# Binder variants against the L-amino acid N-acyltransferase YncA

The target was the L-amino acid N-acyltransferase YncA from Lentibacter.

Target sequence: MHIRPASAVDARSLSELLNEIIALGGTTALKTLTKADMISWIVSNPAEYAFLIAEDERGEALGFQAIGPRKTLPPEACDIATFTRSGKAQLGIGSALFSATEKKAKALGYHWINATILNQNTGGQAYYQSRGFEPYKHTSERVFMRFPLH

Starting binder sequence: SEEERRRLREELFEEIHNLFFGGEAAFMTPEQIREAVRRQRRLFEEVVDDEAARERLARVFERAERNPDAYLFLLYPMIQVLSRM

Predicted starting complex, target first:
């Protein structure tokens, strides 16, 4: 398993990974349109964003993690999204991704990372808690978790 | 008013952001997605002035209406447009 910044060459495998995550939704039209969109996202991504990919020995995407600013967060914080391939949880994909993302967030100048998770998404909460995130705010719909970078 | 448009843009940004970064789109039914896409299309038409951005979004919404299963993939282009406003 190898972790690196995502680039335009990853468009096909990222589109296949995202299609698998939304389950049963992959159509021929989706795959074609998603590749073009992924290329656009990777090539034109703003400097405050970062995308990291986990890949196997064949170069196929196992997961990806993204960070970027959010208007309701202070400018020293970024938000985070995590997507990993089903049935690969025991490979430590999420742990390896976050180690690289933490480094990238520091390099971009962020002071902490926010994760916003639905209350019913217990798997997402467990993942971020296992990475060292701690809850700091709750609403009727969501928990907000924080990871300090310094 | 201009202030009301700004508030709508901020509310729309937060909604799209939670759907993608919060992973909330994974909890929606296809029917909920179609309804959300129709509403979002109307709101984007009200709050987005840039012609190039409007053309990108029109293609995104057409794809999402045709194929609700693609919705998760299409949320990030929406974020890109809103973040540059």
């Amino acid at each position: 398993m190898h972790i690196r910044p995502a680039s335009a060459v990853d468009a096909r495998s990222l589109s296949e990974l995202l299609n698998e995550i939304i389950a049963l939704g992959g159509t021929t039209a989706l795959k074609t349109l998603t590749k073009a969109d992924m290329i656009s996202w990777i090539v034109s991504n703003p400097a405050e964003y970062a995308f990291l990919i986990a890949e196997d020995e064949r170069g196929e995407a196992l997961g990806f993690q993204a960070i970027g600013p959010r208007k309701t967060l202070p400018p020293e914080a970024c938000d985070i999204a995590t997507f990993t391939r089903s049935g690969k949880a025991q490979l430590g994909i999420g742990s390896a991704l976050f180690s690289a993302t933490e480094k990238k967030a520091k390099a971009l100048g962020y002071h902490w990372i926010n994760a916003t998770i639905l209350n019913q998404n217990t798997g997402g909460q467990a993942y971020y808690q296992s990475r060292g995130f701690e809850p700091y705010k709750h609403t009727s719909e969501r928990v907000f978790m924080r990871f300090p970078l310094h | 008013s201009e202030e009301e448009r700004r508030r709508l843009r901020e509310e729309l940004f937060e909604e799209i952001h939670n759907l993608f970064f919060g992973g909330e789109a994974a909890f929606m039914t296809p029917e909920q997605i179609r309804e959300a896409v129709r509403r979002q299309r109307r709101l984007f038409e009200e709050v987005v002035d840039d012609e190039a951005a409007r053309e990108r979004l029109a293609r995104v919404f057409e794809r999402a209406e045709r194929n609700p299963d693609a919705y998760l993939f299409l949320l990030y282009p929406m974020i890109q447009v809103l973040s540059r406003m």

All structures and outcomes below were predicted rather than measured, and real binding may differ.

## Aromatic and polar contacts of helices 1 and 4

The first candidate carried F21→H in binder helix 1, where the phenylalanine lay against target strand residues I67, D79, I80 and A81. Predicted affinity was far lower, and the starting design remained the parent sequence. The model could not place the variant reliably; the smaller, more polar imidazole probably suited this largely nonpolar patch poorly.

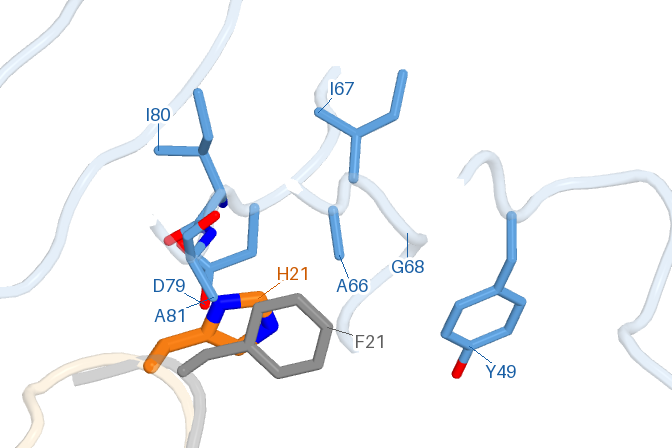
F21→H laid onto the parent's pose, with the old side chain in gray, the new one in orange and target residues, including I67, D79, I80 and A81, in blue. Here and below, any dashes link polar atoms that lie close in one sampled model; the text counts only contacts that most of the models share.

The next candidate combined E10→D + H17→Q + D69→S. In helix 1, E10 had no consistent partner, while H17 rested on target R70 and hydrogen-bonded to target D79. In helix 4, D69 grazed target I22 and L30. The modelled interface improved, and this became the parent sequence. D10 formed a salt bridge with target K71, Q17 stayed against target R70 while hydrogen-bonding to the backbone of P69, and S69 met target N19. Binder L72 also reached target L18. The new polar pairings may have helped, but no single mutation could be credited.

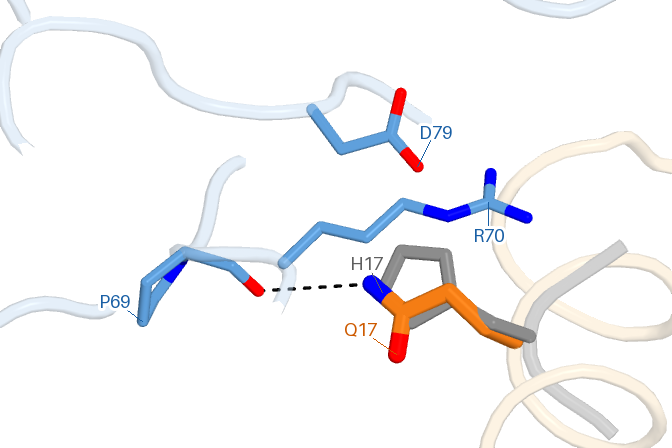
H17→Q beside target P69, R70 and D79.

F73→A removed a helix 4 ring that contacted target S15, L18, L33, M38 and W41. This candidate was expected to be a much stronger binder and was carried forward. A73 only brushed target L33, D37 and W41, but binder R63 gained a hydrogen bond to the backbone of target T32, and the backbone of binder S69 gained one to the same threonine. Despite its extensive contacts, the ring may have been a wedge that kept the binder from settling against this target loop.

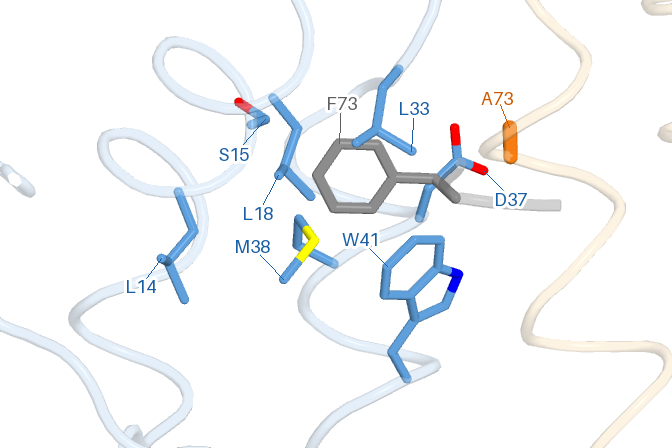
F73→A among target S15, L18, L33, D37, M38 and W41.

In helix 1, F13→L replaced a ring that leaned on target K71. Predicted affinity was higher, and the mutation joined the parent sequence. L13 kept the lysine contact, and binder Q80 settled against target P46 and Y49, giving up a hydrogen bond to the backbone of W41. Binder D10 lost its salt bridge, I79 lost contact with target Y49, and R9 came near the like-charged target K71. Leucine can cover a lysine's aliphatic stem, but these mixed changes did not clearly explain the gain.

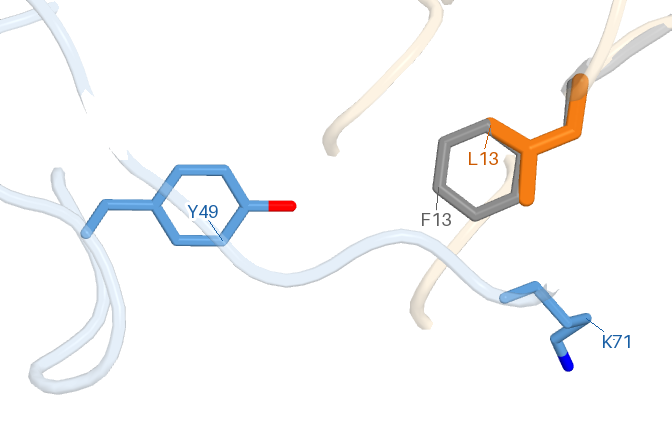
F13→L with target Y49 and K71.

F21→L exchanged the ring that now touched target Y49, A66, I67, D79, I80 and A81 for a branched aliphatic group. By the model, the candidate was far less likely to bind. No dependable binding arrangement emerged. Together with the histidine result, this suggested that the site needed the size and flat shape of phenylalanine as well as its hydrophobicity.

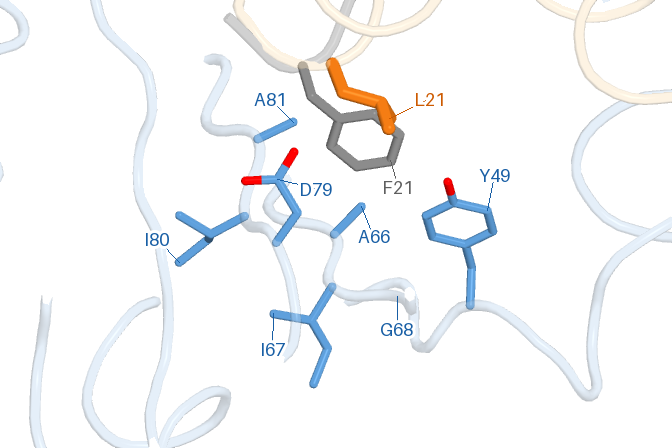
F21→L at the target surface formed by Y49, A66 to G68 and D79 to A81.

Y76→F deleted the hydroxyl of a helix 4 tyrosine that sat among target W41, Y49 and F51 and hydrogen-bonded to N45. The modelled interface deteriorated sharply. F76 retained the aromatic neighbours but lacked the hydrogen bond. Binder F21 drew away from target Y49 and A66, and Q80 from target P46, although binder I33 and N67 gained contacts with target L24 and T32, respectively. The hydroxyl probably helped hold the binder in register across the wider interface.

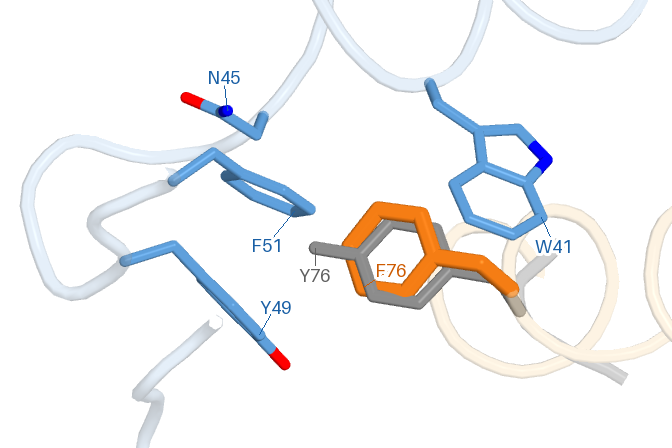
Y76→F with target W41, N45, Y49 and F51.

A70→L enlarged a helix 4 residue that made only glancing contact with target T32. The result was expected to be a weaker binder, and the parent sequence was kept. L70 pressed against target T32 and L33, so added contact brought no benefit. As at binder position 73, this loop may have left little room for bulk.

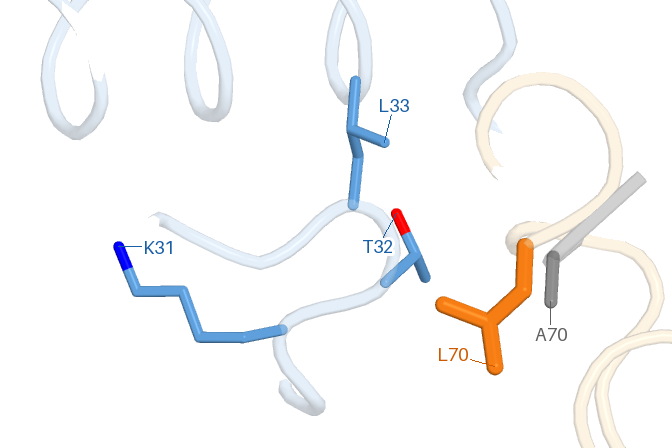
A70→L next to target K31, T32 and L33.

G22→S + A73→V + Y76→F altered both helices. G22 had lightly touched target T116, and A73 target T32, L33, D37 and W41, while Y76 held its aromatic contacts and its bond to target N45. Predicted affinity fell steeply. S22 met target T116 and V73 met target L33, but F76 retained only target W41. Binder F21 lost target A66 and I67, and binder F27 lost target Q120. Because Y76→F alone had been very costly, the effects of the other two mutations remained unresolved.

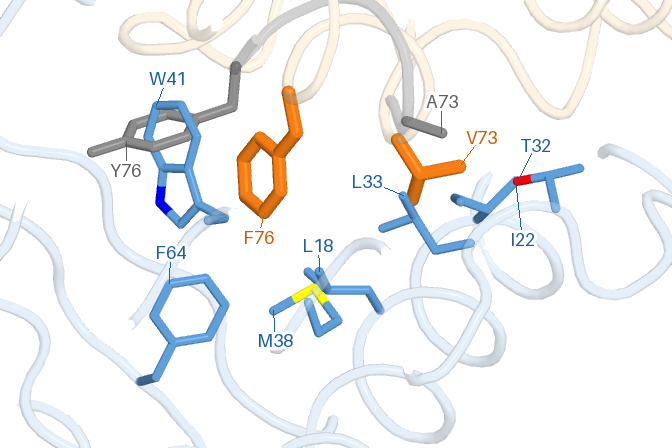
Y76→F and A73→V, with target residues including L18, I22, L33 and W41.

## Charged contacts and the target strand surface

E14→Y replaced a helix 1 glutamate that formed a salt bridge with target R70 and both touched and hydrogen-bonded to target T72. The model rated this candidate much less likely to bind and gave it no trustworthy placement. A bulky, neutral phenol presumably could not stand in for a carboxylate paired with arginine.

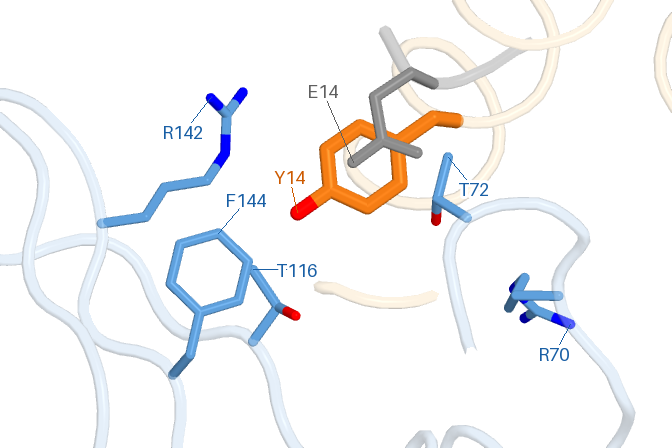
E14→Y with target R70, T72, T116, R142 and F144.

Q17→R put a positive charge where the binder's glutamine lay alongside target R70. A far weaker binder was predicted, with no well-defined position on the target. Histidine and glutamine had both been accommodated here, so the likely difficulty was arginine's length or its repulsion by target R70 and K71.

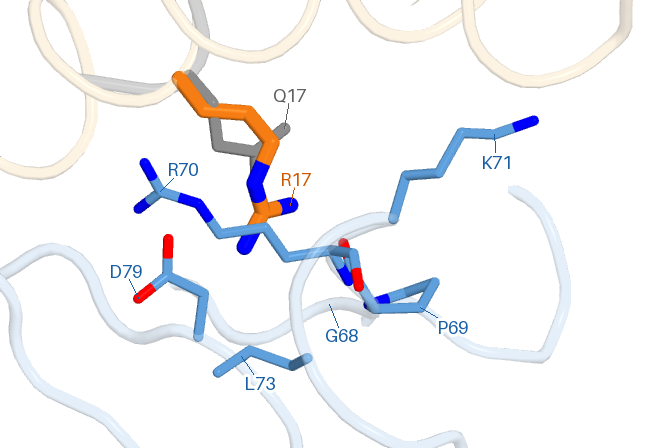
Q17→R laid onto the parent's pose, near target P69, R70, K71 and D79.

In helix 3, R63→H changed the arginine that formed a salt bridge with target D37. The modelled interface deteriorated greatly. H63 instead lay against target L30 and T34, and the binder shifted. Its F20 lost target W41, although D10 regained a salt bridge with target K71 and Y76 moved against target N45. Shorter and mostly neutral, histidine probably could not maintain the charge pair that positioned this side of the binder.

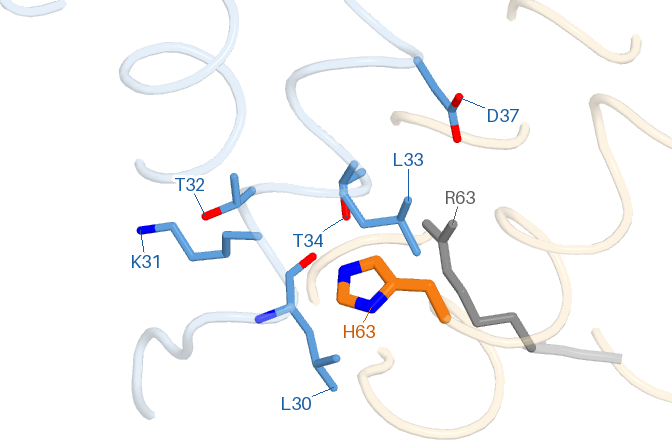
R63→H beside target L30 to T34 and D37.

Q17→A + N18→D + F21→R changed a cluster in helix 1. Q17 had touched target R70, N18 had hydrogen-bonded to that arginine and contacted target R142, and F21 had covered the target strand patch. Predicted affinity was much lower, and the binding geometry was left uncertain. A charged arginine on the nonpolar patch was a plausible cause, but its effect could not be separated from those of the accompanying mutations.

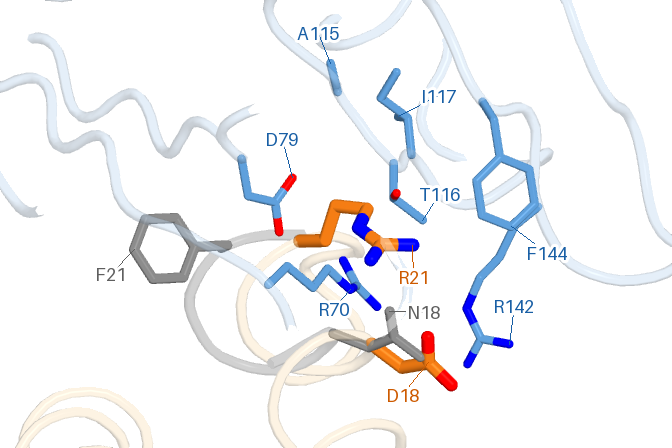
F21→R and N18→D laid onto the parent's pose, with target residues including R70, D79, T116 and R142.

F21→V placed a small, β-branched residue where the ring had spanned target Y49, A66, I67 and D79 to A81. Binding became far less likely, by the model, and no convincing complex was obtained. Valine was probably too short to cover the patch, and it also tends to be less favorable in helices.

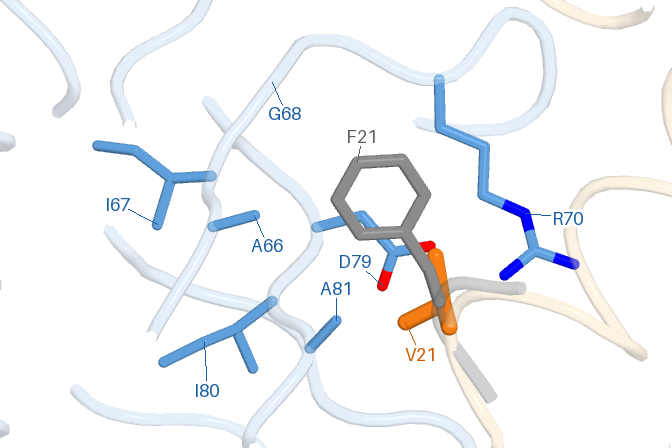
F21→V laid onto the parent's pose, facing target A66 to G68, R70 and D79 to A81.

## The binder loop and the polar face of helix 1

F27→N introduced a small amide in the loop after helix 1, where the ring had rested on target L118, Q120 and N121. This candidate was expected to be a much weaker binder. N27 only skimmed target L118, and binder E14, F20 and F21 lost packing against target T72, F83 and A66, respectively. The ring may therefore have steadied the neighbouring helix as well as covering the target loop.

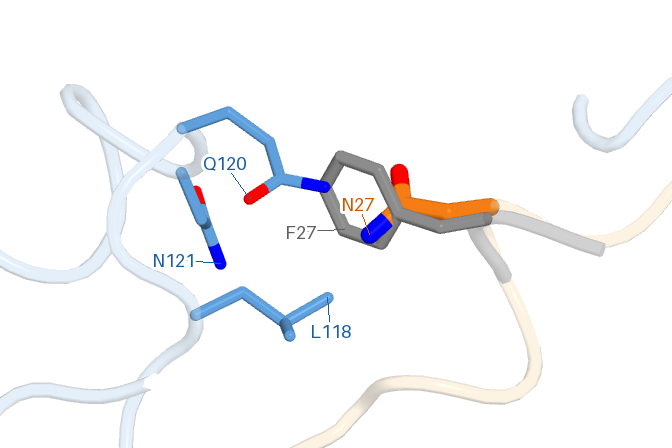
F27→N with target L118, Q120 and N121.

E14→Q preserved the shape of the glutamate that engaged target R70 and T72 but removed its charge. Predicted affinity dropped far below that of the parent sequence, and the model could not dock the variant with confidence. Since glutamine can still form hydrogen bonds, this result and the tyrosine substitution pointed to the negative charge as the important feature.

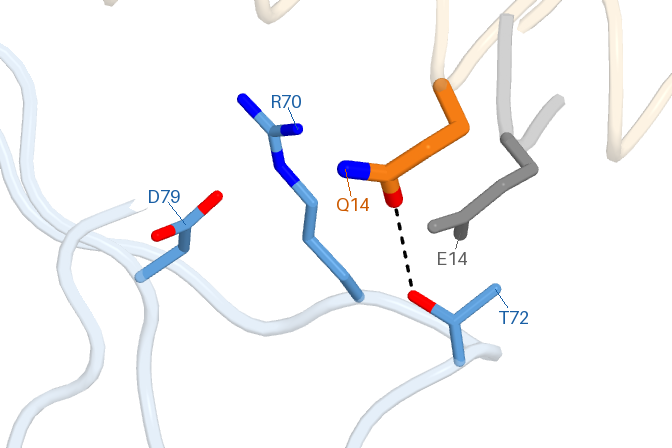
E14→Q near target R70, T72 and D79.

N18→W substituted an indole for the helix 1 amide that hydrogen-bonded to target R70 and lay against target R142. The candidate was much less likely to bind, according to the model. Its placement was unresolved; tryptophan probably both sacrificed the hydrogen bond and crowded the space by these arginines.

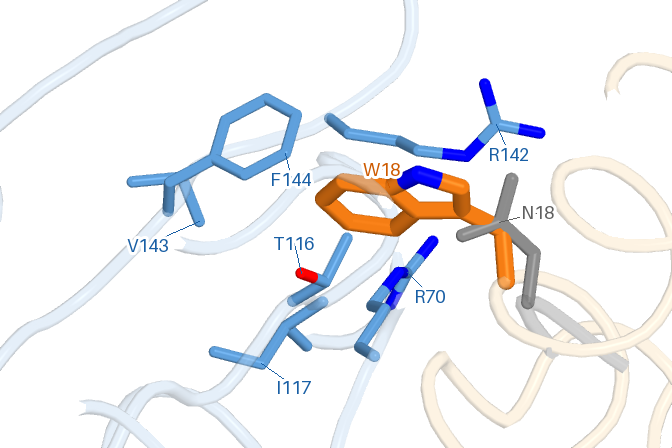
N18→W laid onto the parent's pose, with target residues including R70, T116, R142 and F144.

D10→L + E14→M + I79→T replaced two helix 1 acids and a helix 4 isoleucine. D10 had contacted target K71, E14 had engaged target R70 and T72, and I79 had just reached target Y49. The modelled interface deteriorated severely, and the binder adopted a different pose. L10 lay on target P46, E48, Y49 and P69, M14 occupied the patch formerly covered by binder F21, and T79 met target W41. Losing the E14 charge while adding hydrophobic surface may have encouraged this rearrangement, although the mutations' separate shares were unknown.

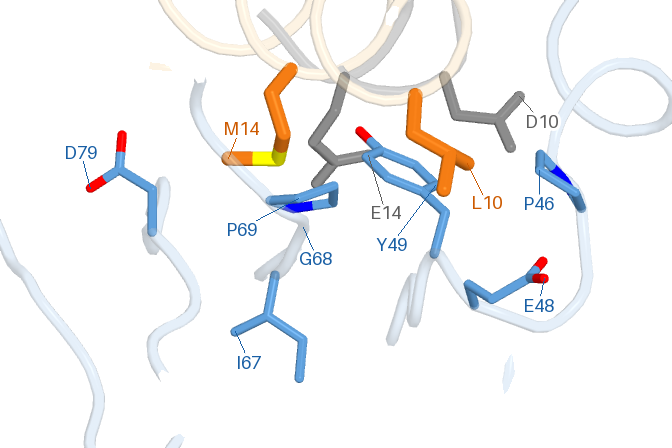
E14→M and D10→L, with the parent binder laid onto the new pose, near target P46, E48, Y49, I67, P69 and D79.

F27→L kept a hydrophobic side chain at the binder loop position that contacted target L118, Q120 and N121. Predicted affinity was far lower, and the parent sequence stood. L27 made only faint contact with target L118 and N121, though binder D10 formed a salt bridge with target K71. As with asparagine, the smaller side chain apparently could not replace the broad face of the ring.

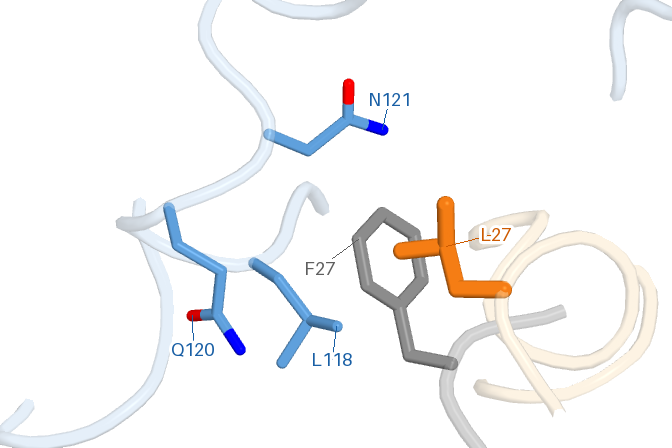
F27→L beside target L118, Q120 and N121.

## The whole interface

The best design carried E10→D + F13→L + H17→Q + D69→S + F73→A. It was expected to be a much stronger binder than the starting design, and its interface was modelled with confidence.

Final binder sequence: SEEERRRLRDELLEEIQNLFFGGEAAFMTPEQIREAVRRQRRLFEEVVDDEAARERLARVFERAERNPSAYLALLYPMIQVLSRM

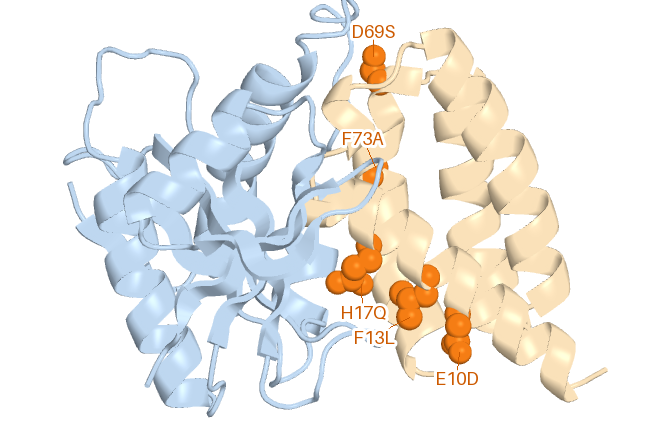
The final complex, with the target in pale blue, the binder in pale orange and side chains that differ from the start as orange spheres.

The predictions favored three aromatic anchors on the binder: F21 on the target strand patch around I67 and I80, F27 on the target loop around L118, and Y76 among target W41, Y49 and F51, with its hydroxyl bonded to N45. They also favored complementary charges, with binder E14 opposite target R70 and binder R63 opposite target D37. Neutral amides at binder positions 17 and 18 suited the surroundings of target R70, and leucine was preferred to phenylalanine at position 13.

Beside target T32 and L33, the model favored alanine at binder positions 70 and 73, even though larger residues made more contact. The changes to avoid, by these predictions, were bulk at those positions or at 18, arginine at 17, smaller or more polar replacements for F21 and F27, and loss of the Y76 hydroxyl or the charge of E14 or R63.